Student: The target is a MADF domain-containing protein from Obtectomera: MWSNARELEFLEAYQRESILWNPKDARYKDKQLVHDAWLRISSDLDIPVEELKKKRDSLLATYRNHRRKVRLSLQSGAGAGSVYKPFWFAYDCMNSFLHDAVTSRKTLNTDTQVTKYLFPYMKPLI

The starting design is a 66-residue minibinder: MKIIGAYFSPSFSEDSGSYIVYIKLITDEGEKDFYVDVDPEDYENGVPFVFTYDKDREEWEVDIEN

Folding the sequences together gives this model.
């Protein structure tokens, strides 16, 4: 039962728990402290941790796609009188705290079991 | 750790005006569920999902490339 208002409420709580999203947090690898952070959000919102993690995954994927579109629109230079502007209620909120973390994380976190699928064709692109 | 396959089950959400794509990722060490919002335009053009494993968190992540 997620509304935009509930999703923003989650994002505000998520932002306050930097251990969950900031690879530069000294405790980033501490599984118990990460779990404790999820429990705090779960208690605050009265939503089970597993559902919160699914919402986190969805919001991050959506944010990264919008950010990718923005970045590509800036790189197209010659025709770029108009930069892509995400028409998504959560973009500004997520960008305010994730724009540096996402960039740094991809550079520093090099584990690379990457597989690409072309939906709806349901096969790897390689 | 290797990906064996993935199942996709889309449904259109009138509230968001987007497709919500349920993904079940099957790996040699277990399965992981995702729900991903996809613009109608991206959905119509084809969505290249990318799965990355974060070793520090021991979690799979999903993204949309292109």
């Amino acid at each position: 039962m997620w509304s935009n208002a509930r999703e923003l409420e989650f994002l505000e709580a998520y932002q306050r728990e930097s251990i969950l999203w900031n690879p530069k947090d000294a405790r980033y690898k501490d599984k118990q402290l990460v779990h404790d952070a999820w429990l705090r959000i779960s208690s605050d919102l009265d939503i089970p941790v597993e559902e919160l993690k699914k919402k986190r995954d969805s919001l991050l994927a959506t944010y990264r796609n919008h950010r990718r579109k923005v970045r590509l629109s800036l790189q197209s230079g010659a025709g770029a009188g108009s930069v892509y502007k995400p028409f998504w209620f959560a973009y500004d909120c997520m960008n305010s705290f994730l724009h540096d973390a996402v960039t740094s994380r991809k550079t520093l976190n090099t584990d690379t079991q990457v597989t690409k699928y072309l939906f709806p064709y349901m096969k790897p692109l390689i | 750790m290797k990906i064996i396959g993935a199942y996709f089950s889309p449904s259109f959400s009138e509230d968001s005006g987007s497709y919500i794509v349920y993904i079940k990722l099957i790996t040699d060490e277990g399965e992981k569920d995702f729900y991903v919002d996809v613009d109608p335009e991206d959905y119509e053009n084809g969505v290249p999902f990318v799965f990355t494993y974060d070793k520090d968190r021991e979690e799979w992540e999903v993204d949309i490339e292109n």

Where do they meet?

Tutor: The binder lies against a charged helical stretch of the target, from K54 to K69, and pairs its fourth strand with the target strand around T115 and Y117. Target F119 sits among nonpolar binder side chains, while the binder loop holding D56 and R57 reaches target Y28. All the structures and binding effects we discuss are computed, not measured.

Student: The starting design is our first template. What happens with Y35K and N66D?

Tutor: Predicted binding is essentially unchanged, so neither is kept. Binder position 35, in the third strand, retains its backbone hydrogen bond to target S58. The lysine packs against S58 but also brings its charge near target K55. At the binder's C-terminus, either residue only grazes target R68.

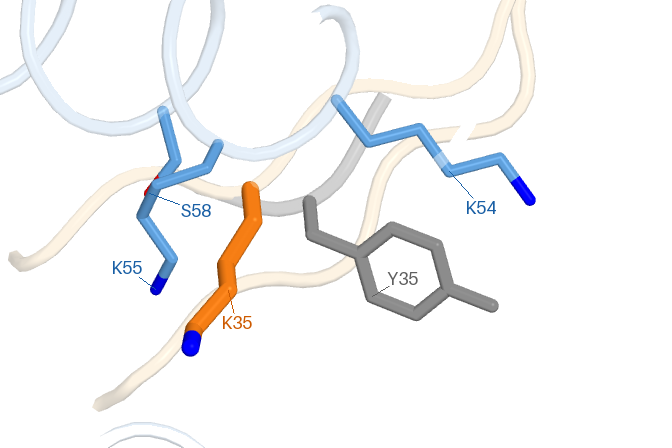
Y35K near target K54, K55 and S58, with the old side chain gray, the new one orange and target residues blue. In every panel, a dashed line is a polar contact in that particular model; the text counts only contacts that most of the models share.

Student: What about M1S, at the N-terminus?

Tutor: It is favored by the calculation and enters the template. Methionine only brushes target Q113, whereas serine forms a backbone hydrogen bond to it, although binder K55 loses its salt bridge to target D111. The smaller residue may let the terminus settle closer.

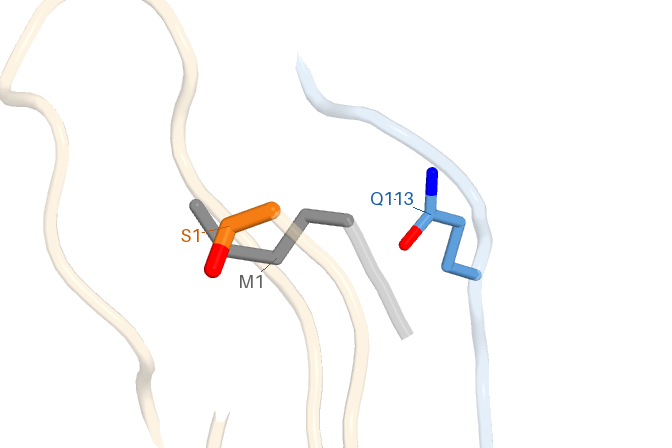
M1S beside target Q113.

Student: And R57Q on this template?

Tutor: Predicted binding is sharply reduced. The binder's loop arginine donates hydrogen bonds to the backbone of target I19, L20 and Y28, and packs against L20, Y28 and V34. Glutamine is shorter and uncharged, so it probably cannot replace that network. The variant has no reliable placement, and R57 stays.

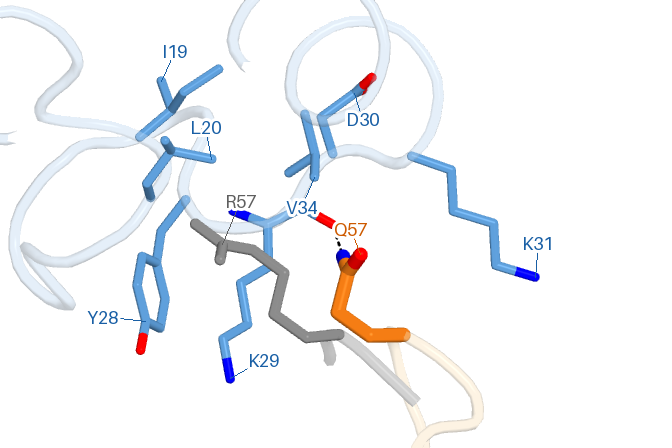
R57Q among target residues including I19, L20, Y28 and V34.

Student: How does its neighbor respond to D56N?

Tutor: This is expected to reduce affinity greatly. Binder D56 lies against target Y28, K29 and N109 and hydrogen-bonds to N109. Asparagine keeps only the K29 contact, and binder R57 loses touch with target V34. The shapes are similar, so the aspartate's charge or hydrogen bonding may help position this template's loop.

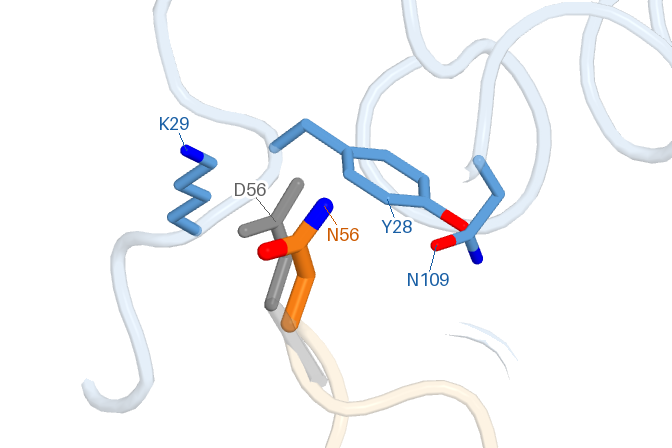
D56N with target Y28, K29 and N109.

Student: What does D37H do?

Tutor: It leaves predicted binding about the same and is not adopted. Both residues, in the binder's third strand, only skim target S58 and T62. Binder T52 gains packing against target T112, with no evident benefit.

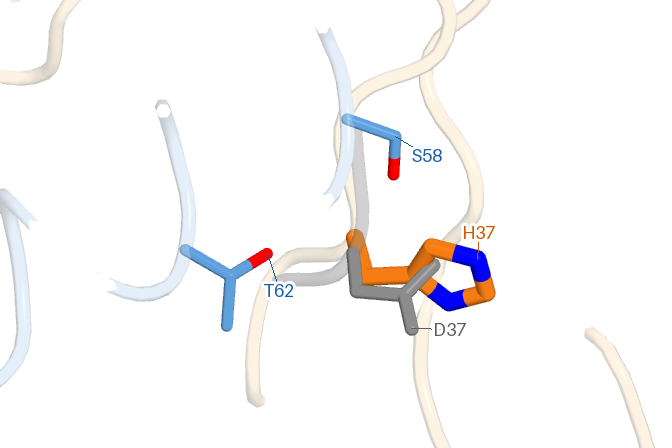
D37H near target S58 and T62.

Student: Suppose I3E and Y53F come together.

Tutor: The pair is disfavored by the calculation. Binder Y53, in the fourth strand, packs against target D111 and shares a backbone hydrogen bond with it, while phenylalanine hardly reaches it. Near the N-terminus, E3 gives up the isoleucine's light contacts with target Q113, T115 and Y117, and binder S1 loses its bond to Q113. This edge seems to loosen, but either substitution could be responsible.

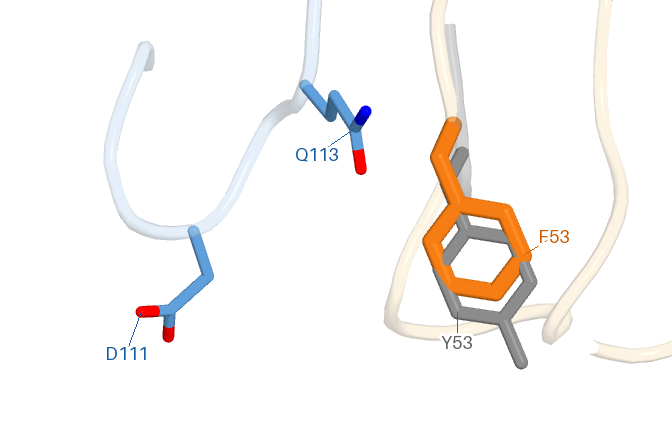
Y53F with target D111 and Q113.

Student: Back in the loop, what about D56Y?

Tutor: Predicted binding is reduced. Tyrosine rests on target K29 and L108, but the aspartate's contacts with Y28 and N109 disappear. Binder R57 also loses its hydrogen bond and packing with target L20. As with asparagine, the disturbance spreads to the adjacent arginine, which may contribute to the cost.

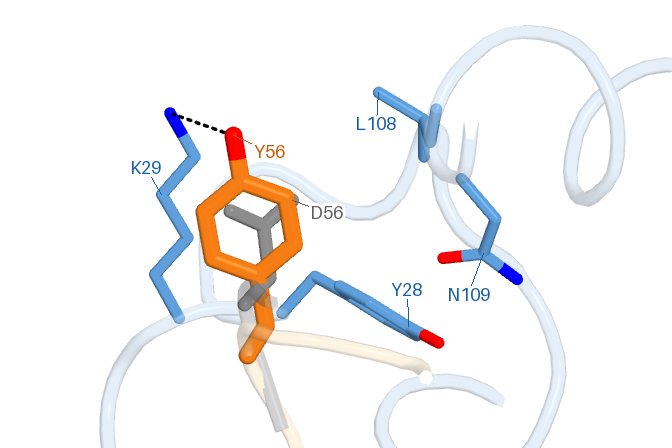
D56Y among target Y28, K29, L108 and N109.

Student: What if R57Q is combined with G46L?

Tutor: That is expected to reduce affinity relative to the template. Q57 makes no lasting target contact, and binder loop position 46 remains at the fringe of target L118 and F119. The binder shifts, gaining a hydrogen bond from D37 to target T62 but losing the salt bridge from K32 to target D57. The penalty is milder than for R57Q alone, perhaps because of this alternative placement.

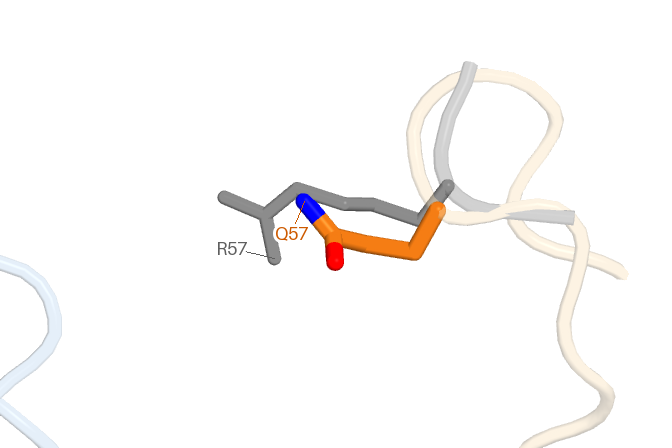
R57Q with the old binder laid onto the new pose and no target residue close enough to draw.

Student: How do I3Y and V21W fare?

Tutor: They are strongly disfavored by the calculation, and no dependable complex emerges. Binder V21, in the second strand, packs against target F119, whereas I3 is peripheral. Tryptophan could crowd the space around F119, though the tyrosine's effect cannot be separated out.

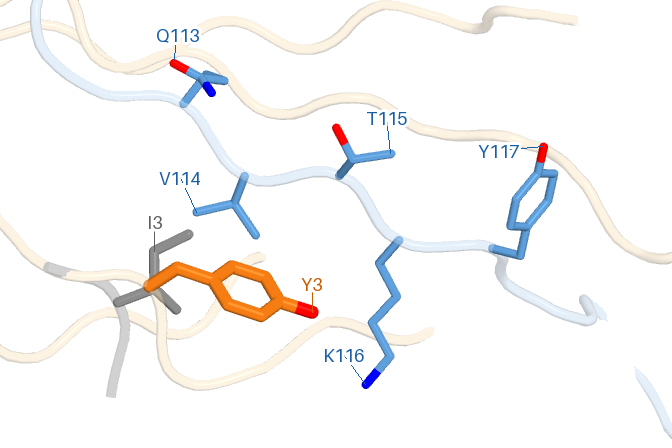
I3Y beside target Q113 through Y117.

Student: And going smaller, with V21G and F51A?

Tutor: Predicted binding is again greatly reduced, with the binder's position uncertain. Glycine removes the side chain that meets target F119. Binder F51, in the fourth strand, packs on target Y117 and pairs its backbone with T115; alanine could keep that bond but lacks the ring. Lost nonpolar packing is a plausible cause, as is a less stable binder sheet.

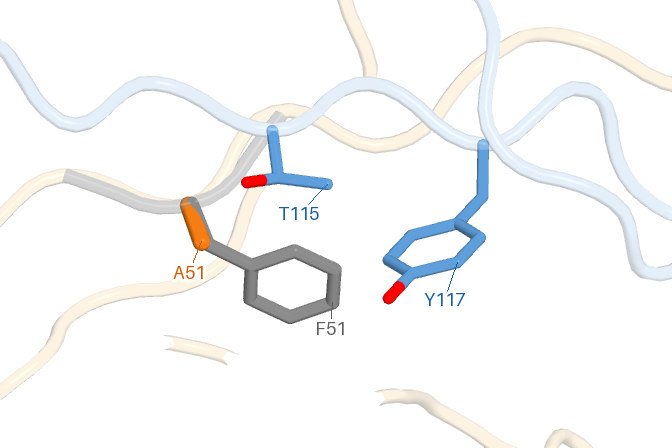
F51A near target T115 and Y117, with the variant laid onto the earlier design's pose.

Student: What comes of K32S with D54M?

Tutor: Together they are expected to reduce affinity severely, and the calculation settles on no trustworthy arrangement. In the template, binder strand residues K32 and D54 make a salt bridge to target D57 and a hydrogen bond to target Y28, respectively. Serine lacks the charge and methionine the oxygens, but their individual costs are unknown.

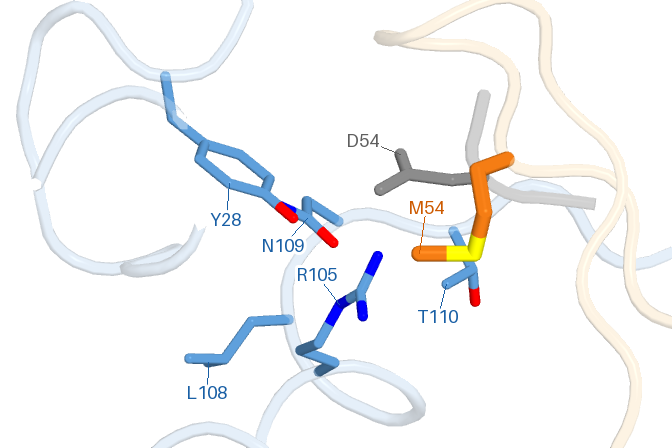
D54M with target Y28, R105 and L108 through T110.

Student: Consider G5N with R57E.

Tutor: The calculation strongly disfavors them and gives no clear binding mode. Binder G5, in the first strand, only brushes target Y117. Glutamate cannot donate arginine's hydrogen bonds to the target backbone around L20 and Y28. That fits the glutamine results, although N5 may contribute too.

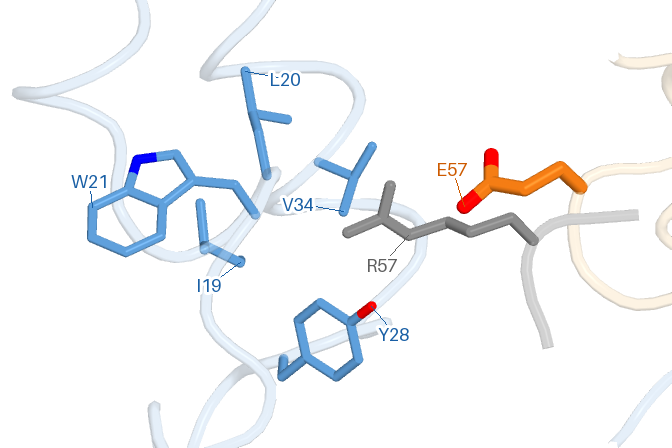
R57E among target I19, L20, W21, Y28 and V34.

Student: What about K2M alone?

Tutor: Predicted binding is drastically reduced, and the placement becomes unreliable. Binder K2, in the N-terminal loop, has only a glancing contact with target Q113, so the contacts do not explain this result.

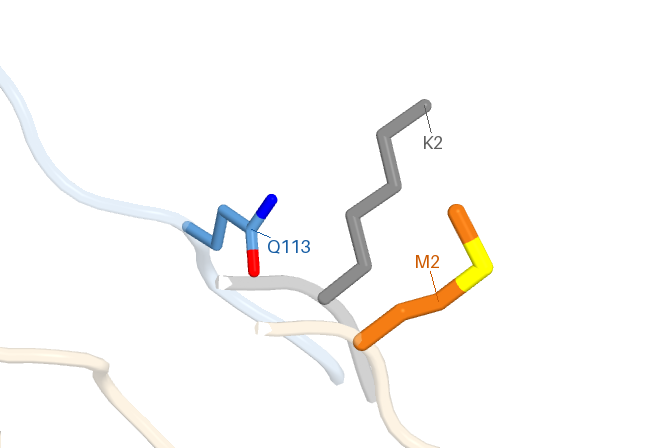
K2M near target Q113.

Student: And D37N together with F49K?

Tutor: A large loss of affinity is expected, with no convincing complex. Binder F49, in the fourth strand, packs against target F119 and pairs its backbone with Y117. Lysine would put a charge into that aromatic contact. Since position 37 tolerates histidine, F49K is the likelier cause, though it is not isolated.

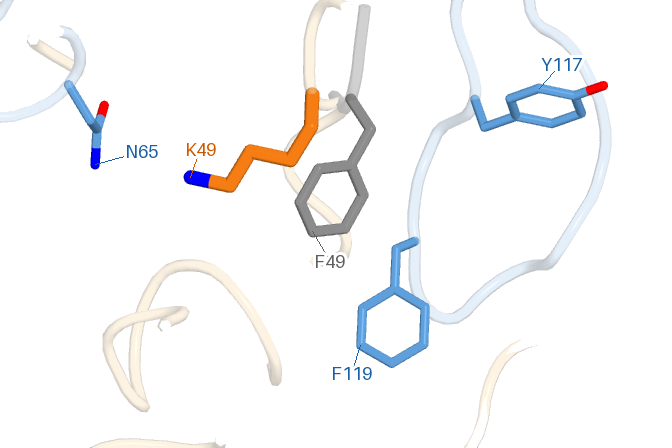
F49K near target N65, Y117 and F119, with the variant laid onto the earlier design's pose.

Student: How does D54F compare with the template?

Tutor: Predicted binding is roughly unchanged, so the template stands. The hydrogen bond to target Y28 gives way to phenylalanine packing on target T112. The binder shifts, gaining a salt bridge from D15 to target K55 while K32 and F34 lose contact with target D57. These changes may offset one another, so the aspartate does not appear indispensable.

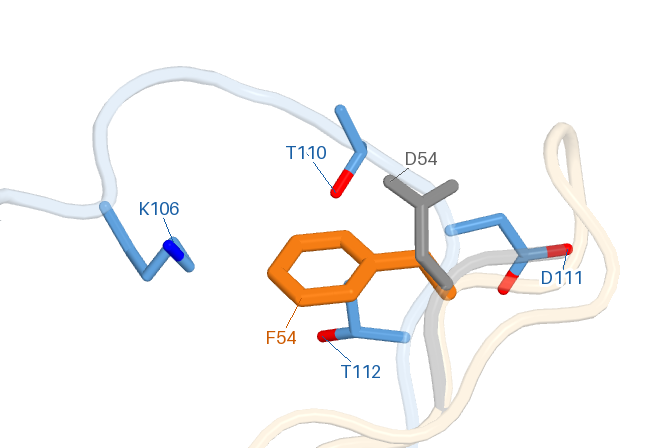
D54F near target K106, T110, D111 and T112, with the old binder laid onto the new pose.

Student: What does Y35R give?

Tutor: It is heavily disfavored by the calculation, which cannot place the binder with confidence. Binder Y35 packs on target K54 and makes a backbone hydrogen bond to S58. Repulsion from the target's lysines is tempting as an explanation, but lysine here is tolerated alongside N66D in the earlier template. Charge alone does not account for both results.

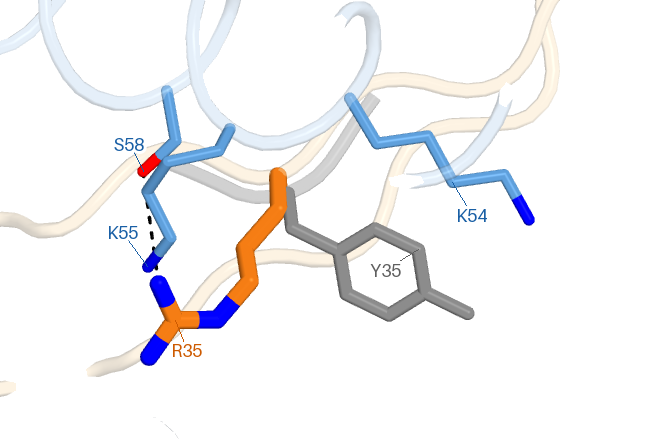
Y35R beside target K54, K55 and S58.

Student: What happens with F34W and N66Q?

Tutor: They are expected to enhance affinity, and both join the template. In the binder's third strand, F34 packs on target D57, while the broader tryptophan lies against K54. At the C-terminus, N66 only grazes target R68, whereas the longer glutamine packs on R64. Binder D37 and D39 gain hydrogen bonds to target T62 and Y84, although binder D54 and D56 lose contact with Y28. A closer fit along the helix may explain the gain, but neither substitution can take sole credit.

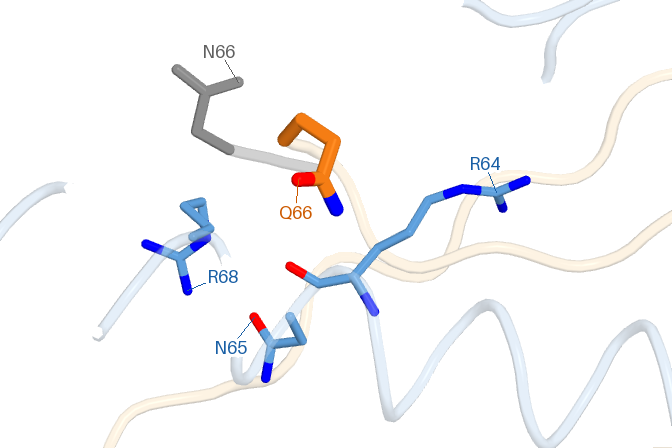
N66Q near target R64, N65 and R68, with the old binder laid onto the new pose.

Student: And D56H on that template?

Tutor: Predicted binding is improved, and the histidine is kept. Binder D56 now makes only a faint contact with target N109, so there is little to give up. Histidine packs against target Y28, restoring a loop contact, though binder T52 no longer packs on target T112. Its compact ring may suit the tyrosine. Asparagine and tyrosine replace a well-engaged aspartate in the previous template, so these rounds are not directly comparable.

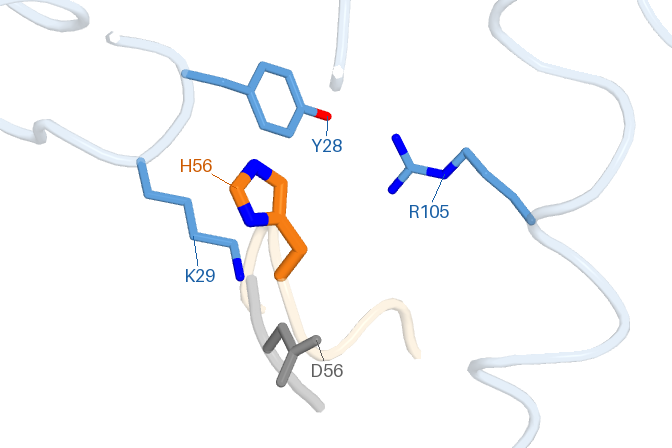
D56H near target Y28, K29 and R105, with the old binder laid onto the new pose.

Student: Which design comes out best overall?

Tutor: The one carrying M1S, F34W, D56H and N66Q: SKIIGAYFSPSFSEDSGSYIVYIKLITDEGEKDWYVDVDPEDYENGVPFVFTYDKHREEWEVDIEQ

Its predicted binding is greatly improved over the start, and its modelled interface is confident. Some contacts have rearranged: binder W34 lies against target D57, and binder R57 forms a salt bridge with that same residue instead of bonding to the backbone near Y28.

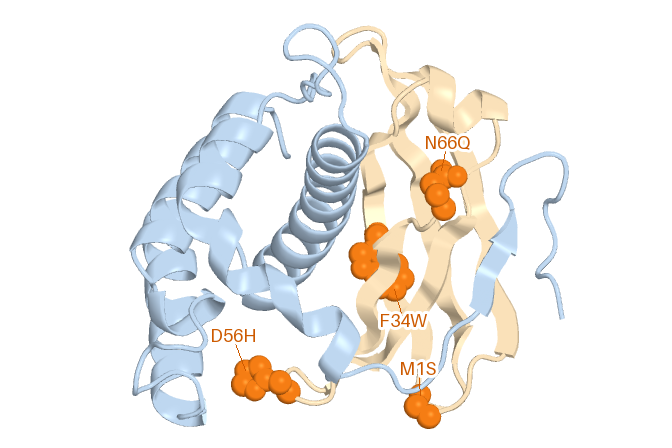
The final complex, target pale blue and binder pale orange, with side chains that differ from the start as orange spheres.

Student: So what does this target want from a binder?

Tutor: The predictions favor charge matching along the target helix, with binder K32 and R57 at target D57, D33 at K54, D39 and D42 at K69, and D63 at R64 and K106. Backbone hydrogen bonds from binder positions 35, 37, 62 and 64 reinforce this face. Target F119 calls for nonpolar partners, supplied in the final model by binder P10 and Y43. Also favored are a small serine at binder position 1, tryptophan at 34 together with glutamine at 66, and, with those present, histidine at 56 against target Y28.

The predictions argue against replacing binder R57, and against K2M, Y35R, or asparagine or tyrosine at 56. Keeping V21, F49 and F51 looks prudent, although that evidence comes from paired substitutions and earlier poses.